# Editing a minibinder against a DUF6966 protein

How does a small helical protein grip a surface crowded with charge? The target, a DUF6966 domain-containing protein from Enterobacterales, presents a mostly helical site where acidic and basic side chains mix with a few aromatic and aliphatic ones. A binder must compensate for the water it strips from them.

Target sequence: MMWKIEKILEEISILLEQNLASDWAHHIDKLRYRMNIKPDEAIVDIKGLFGGMGSLNDLVLSRNGVPLKDENNKLNELRKELYVSIRHIIK

Starting binder, 65 residues: MTIREKLMEELRRRAAAGSIEDAIKIVMKKLYEHYDAGELTKRELEEIFDELVDEYRALKRAAAQ

Predicted starting complex, target first:
């Protein structure tokens, strides 16, 4: 279960780094390494990614002011997988 | 040397000698050991954590070249 979450976060981090969202990629990498050491704290922080305004849910990957359709679809898929995985742990 | 400087130096040294992934895991564990021992404030812990992640990402980019 934890390895699945770490894998999803790694894929998100790579996608963000490749698409002009390095600050978000840095944040995701923080969560990956916190999972290894303080998983209860990391899970709380990961839940915050699905918050409101300014969260990962608000992020739209763009290049030259144009949203990147395929990359955003992939990000949406990864966010859905992360959400499902986190919900199963928090109970 | 400060805890910050020790951990940054250790990260670089271990990454050069072996796996960058192993290096960051070991150094992050040591960071939390210092915090649990009362040698760092929560603010200092988070600042050093951020710096170590930055250096880790720089080392990964360099290795990918």
């Amino acid at each position: 279960m934890m390895w699945k979450i770490e894998k999803i976060l790694e894929e998100i981090s790579i996608l963000l780094e490749q698409n002009l969202a390095s600050d978000w990629a840095h944040h995701i990498d923080k969560l990956r390494y916190r999972m290894n050491i303080k998983p209860d704290e990391a899970i709380v922080d990961i839940k915050g990614l699905f918050g409101g305004m300014g969260s990962l849910n608000d992020l739209v990957l763009s290049r030259n002011g144009v949203p990147l359709k395929d990359e955003n679809n992939k990000l949406n898929e990864l966010r859905k997988e992360l959400y499902v995985s986190i919900r199963h742990i928090i109970k | 040397m400060t805890i910050r400087e020790k951990l940054m130096e250790e990260l670089r040294r271990r990454a050069a000698a072996g796996s960058i992934e192993d290096a960051i895991k070991i150094v992050m564990k040591k960071l939390y050991e210092h915090y649990d021992a009362g040698e760092l404030t929560k603010r200092e812990l988070e600042e050093i954590f951020d710096e170590l992640v930055d250096e880790y990402r720089a080392l990964k980019r360099a290795a990918a070249q």

All structures and binding outcomes here are computed predictions, not measurements. Each variant is built on, and compared with, the best design so far, called the current lead.

## D54R

The starting binder has no reliably modelled placement, so its D54 has no assignable contacts. What does reversing this helix 3 charge do?

Prediction: The edit is predicted to boost binding greatly, making this the current lead. R54 only grazes target H26, so direct contacts do not explain the gain.

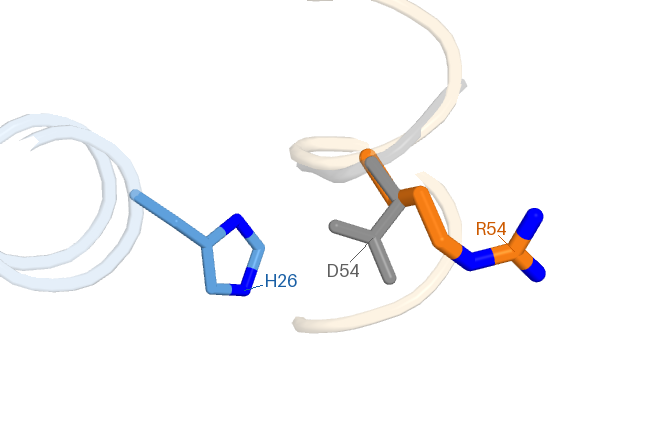
D54R near target H26, with the old side chain gray, the new one orange and target residues blue. Only one of the repeated predictions is pictured each time, with dashes for its possible hydrogen bonds; a bond that most other predictions lack is treated as absent in the text.

## M28Y

Binder M28, on helix 2, rests against target I37. How does tyrosine compare?

Prediction: It is predicted to diminish binding. Y28 reaches target Y33, R34 and I37, but binder Y32 loses its hydrogen bond to target R34, which may outweigh the added packing.

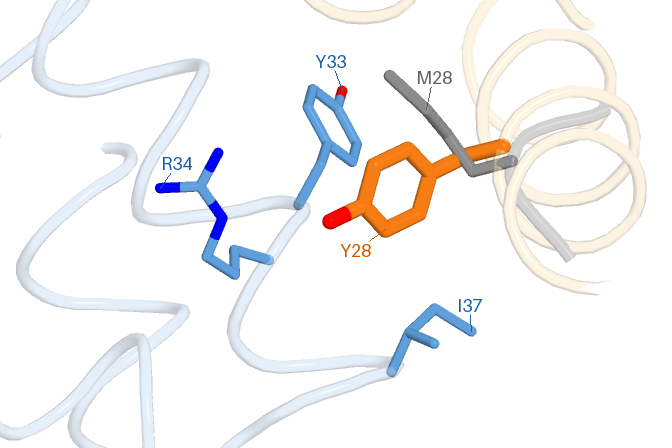
M28Y with target Y33, R34 and I37.

## S19D+M28Y+F49V

The binder's loop residue S19 has no lasting contact, M28 touches target I37, and F49 on helix 3 covers target K30, Y33 and R34. What if all three change?

Prediction: Together they are predicted to diminish binding. D19 stays unengaged, while Y28 meets target Y33 and I37 and hydrogen-bonds to the K30 backbone. V49 touches only target K30, and binder E46 loses its salt bridge. Thinner helix 3 contact may be responsible.

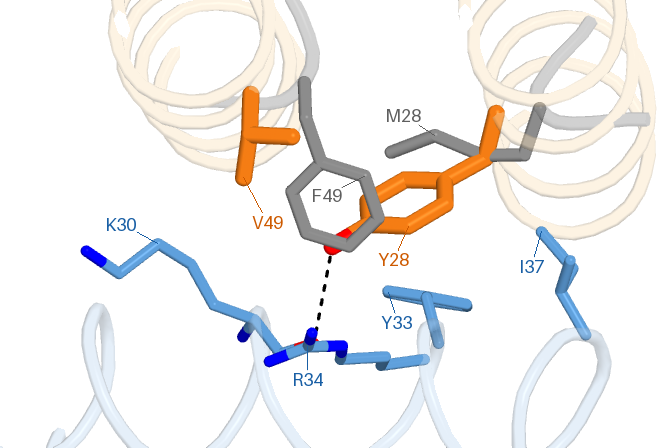
M28Y+F49V with target K30, Y33, R34 and I37.

## Y32W

On helix 2, binder Y32 hydrogen-bonds to target R34 and lies against I37 and K38. What about tryptophan?

Prediction: The swap is predicted to diminish binding sharply. No dependable complex emerges, perhaps because the larger ring fits poorly and lacks the hydroxyl.

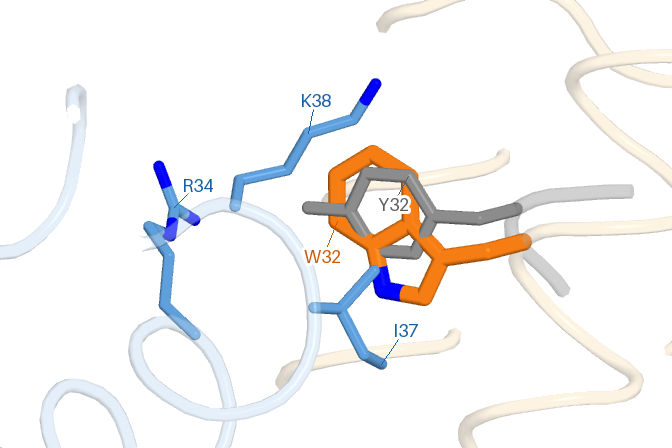
Y32W with target R34, I37 and K38.

## F49N

Binder F49 spans target K30, Y33 and R34. How does a small polar amide fare there?

Prediction: Asparagine is predicted to diminish binding greatly, leaving the binder's placement uncertain. It probably removes nonpolar packing with nothing to compensate.

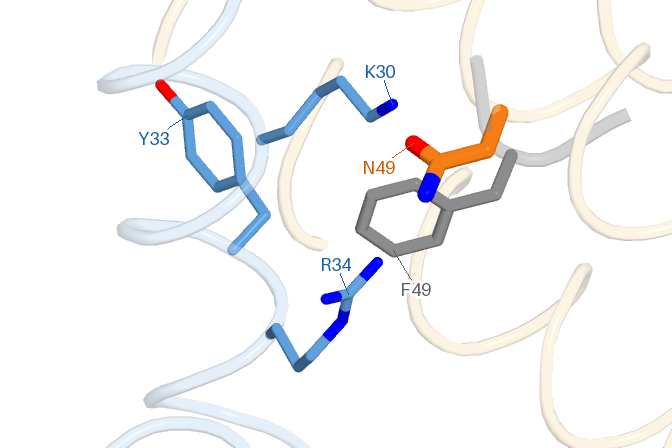
F49N with target K30, Y33 and R34.

## K25F

Binder K25, on helix 2, leans on target Y33. What happens with phenylalanine?

Prediction: This is predicted to diminish binding. F25 contacts target N36 and I37 instead, and binder Y56 loses a hydrogen bond to target R32. A flexible chain may follow this surface better.

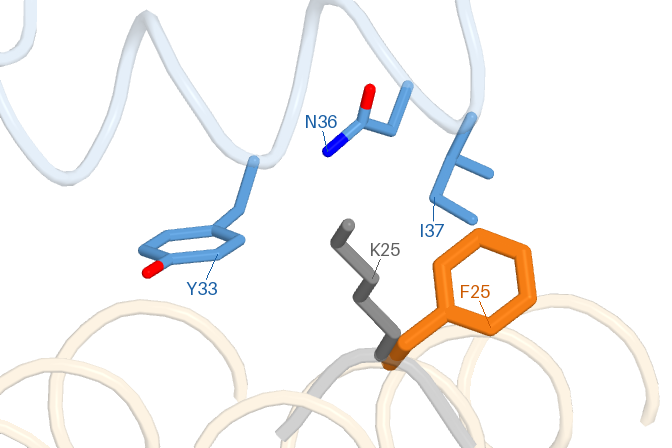
K25F with target Y33, N36 and I37.

## E46R+F49Y+V53M

Along binder helix 3, E46 pairs with target R34, F49 covers target K30, Y33 and R34, and V53 touches target H26, D29 and K30. What does replacing them do?

Prediction: The trio is predicted to diminish binding severely, with no credible docking. Arginine facing target R34 could be repulsive, though no edit is isolated.

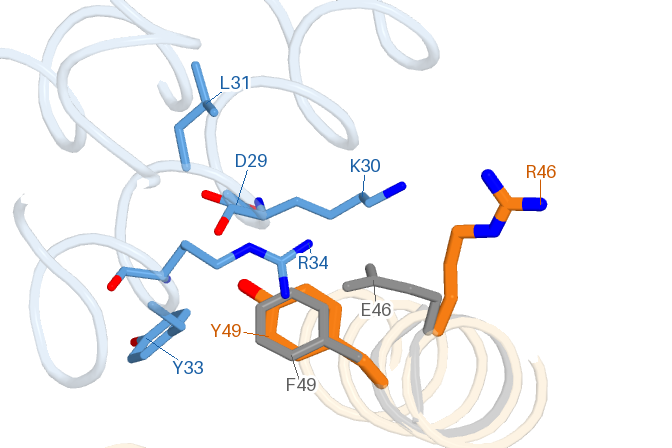
E46R+F49Y overlaid on the current lead's pose, with target D29, K30, L31, Y33 and R34.

## E46D+F49T+V53F

The same three binder residues contact the target from H26 to R34. What if the first two shrink and the third grows?

Prediction: This set is also predicted to diminish binding greatly, and gives no trustworthy complex. The shorter acid may miss target R34, and threonine offers little nonpolar surface.

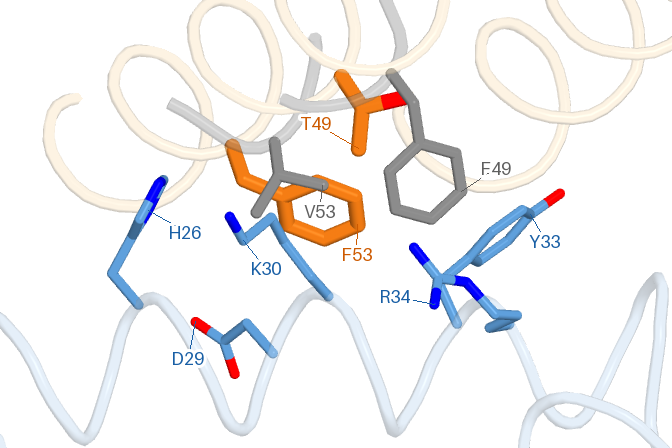
F49T+V53F with target H26, D29, K30, Y33 and R34.

## F49Y+V53W+R61Y

Binder F49 and V53 both touch target K30, while R61, farther along helix 3, forms a salt bridge with target E17. How do three new aromatics fare?

Prediction: They are predicted to diminish binding steeply, with no settled arrangement. Crowding and removal of the charge pair are both plausible causes.

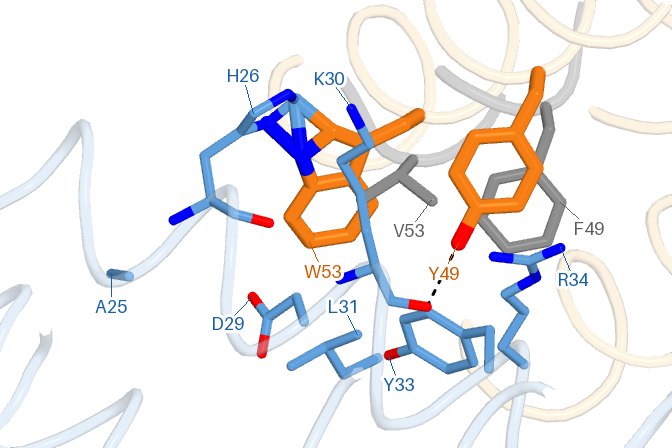
F49Y+V53W with target residues including H26, D29, K30, Y33 and R34.

## M28Y+F49V+V53F

Binder M28 touches target I37, while F49 and V53 share the target stretch from H26 to R34. What if tyrosine enters at 28 and the other two trade places?

Prediction: The combination is predicted to boost binding greatly, and joins D54R in the current lead. Y28 hydrogen-bonds to the target K30 backbone and contacts Y33, R34 and I37. V49 touches target K30, and F53 covers target D29, K30 and Y33.

F53 may restore the Y33 packing given up at binder position 49. Each edit has already appeared in a weaker-ranked variant, suggesting that their value depends on their neighbors.

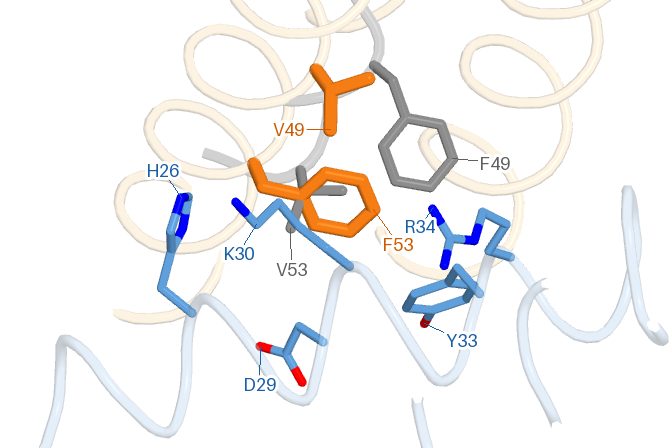
F49V+V53F with target H26, D29, K30, Y33 and R34.

## D36Y

Binder D36, on helix 2, forms a salt bridge with target K38. What does a neutral ring do here?

Prediction: Tyrosine is predicted to diminish binding sharply. It touches target K38, but binder Y32 no longer does. Packing apparently cannot replace the charge pair.

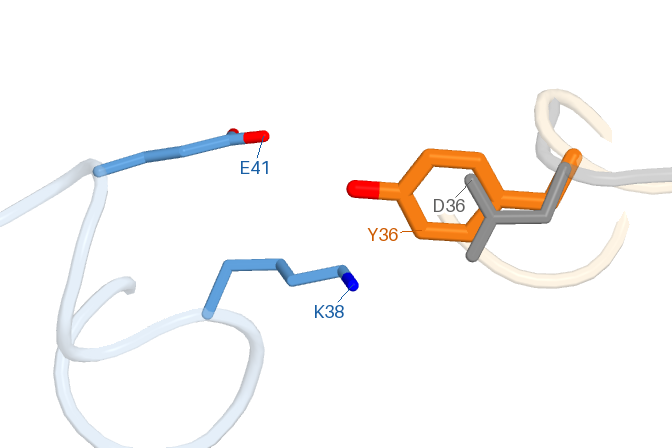
D36Y with target K38 and E41.

## E21D

Binder E21, on helix 2, hydrogen-bonds to target Y33. Does shortening it by one carbon matter?

Prediction: The edit is predicted to boost binding and enters the current lead. D21 keeps the hydrogen bond despite sitting near the like-charged target E10. The contacts leave this gain unexplained.

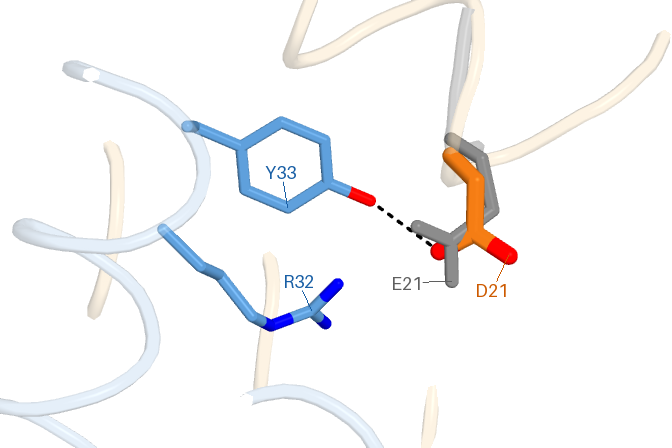
E21D with target R32 and Y33.

## I24M

Binder I24, on helix 2, sits against target Y33. How does unbranched methionine compare?

Prediction: It is predicted to diminish binding greatly. M24 still meets target Y33, but binder Y28 loses its backbone hydrogen bond and its contact with target R34. Isoleucine's stiffer shape may keep nearby residues seated.

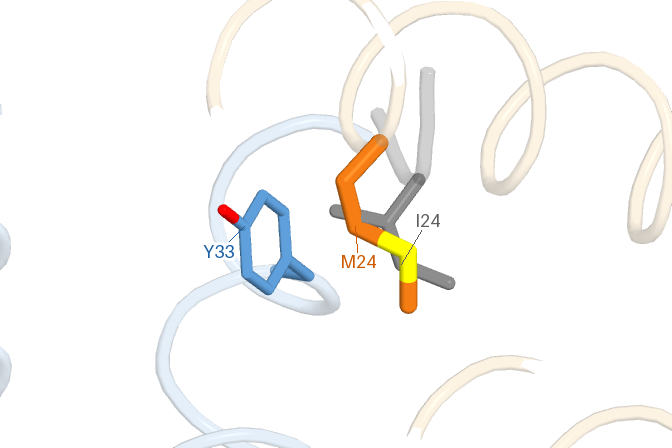
I24M with target Y33.

## D21Y+Y28F+R54M

Binder D21 hydrogen-bonds to target Y33, binder Y28 to the target K30 backbone, and binder R54 brushes target H26. What if all become less polar?

Prediction: These edits are predicted to diminish binding severely, leaving no reliable placement. Losing the hydrogen-bonding acid and hydroxyl could contribute, as could losing R54.

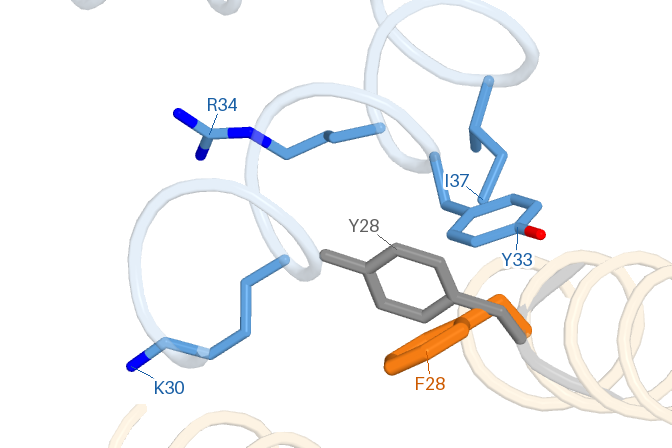
Y28F overlaid on the current lead's pose, with target K30, Y33, R34 and I37.

## Y32N

Binder Y32 now lies across target R34, I37 and K38. What happens with a smaller side chain?

Prediction: Asparagine is predicted to diminish binding. It reaches only target I37, and binder Y28 loses its hydrogen bond. Taken with Y32W, this suggests that tyrosine's size and shape suit the spot.

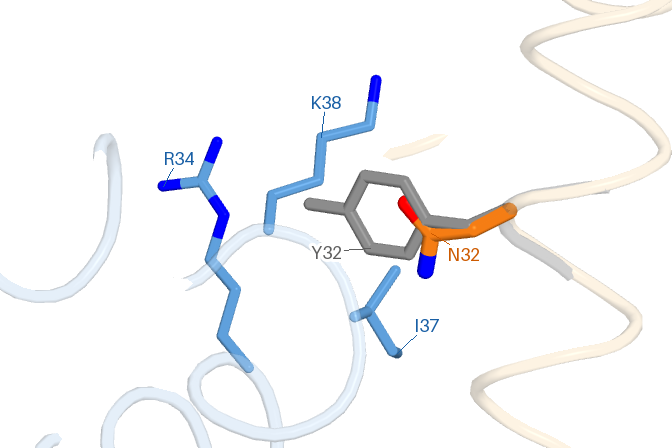
Y32N with target R34, I37 and K38.

## K25M+K29W+R57H

On binder helix 2, K25 touches target Y33 and N36, and K29 touches target I37. On helix 3, R57 pairs with target E17 and contacts A25 and H26. What does replacing these positive charges do?

Prediction: The variant is predicted to diminish binding greatly. M25 adds target I37, W29 retains it, and H57 trades the salt bridge for a hydrogen bond to target D29. Binder D50 also loses its bond to target H26. These losses may outweigh new polar contacts to target R34.

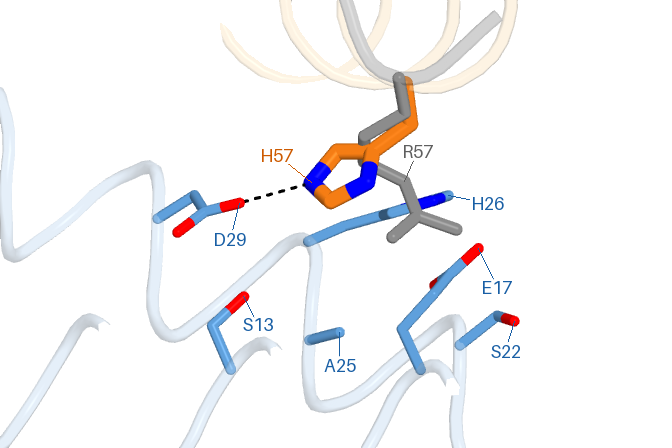
R57H with target S13, E17, S22, A25, H26 and D29.

## D54R+M28Y+F49V+V53F+E21D

The best design overall carries these five edits, which together are predicted to boost binding greatly over the start and give a confidently modelled interface.

Final sequence: MTIREKLMEELRRRAAAGSIDDAIKIVYKKLYEHYDAGELTKRELEEIVDELFREYRALKRAAAQ

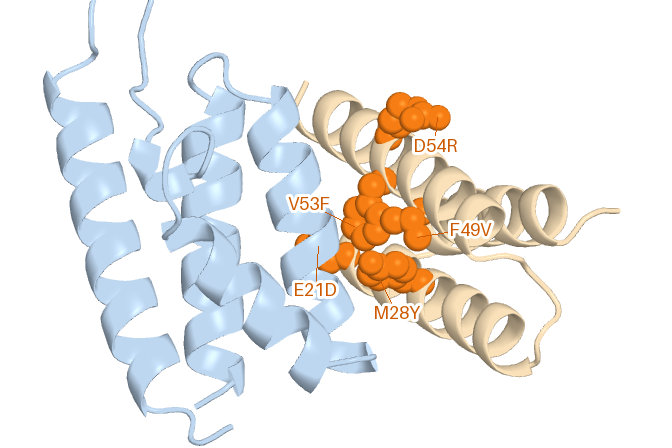
The final complex, with the target pale blue, the binder pale orange and the edited side chains as orange spheres.

## What this target wants

The predictions favor two binder helices covering target K30, Y33, R34 and I37. On helix 2, that means branched I24, flexible K25, and tyrosines at 28 and 32. Y28 is favored in company with small V49 and aromatic F53 on helix 3, but not alone.

Around this core, they favor matched polar groups: a short acid at binder 21 for target Y33, acids at 36 and 50 for target K38 and K30, and arginines at 57 and 61 for target E17. Arginine is also preferred at binder 54, despite scant contact.

The predictions argue against trading the charge pairs with target K38 or E17 for rings, resizing binder Y32, or removing the ring at binder 49 without replacing its packing. Extra contacts alone do not ensure stronger predicted binding.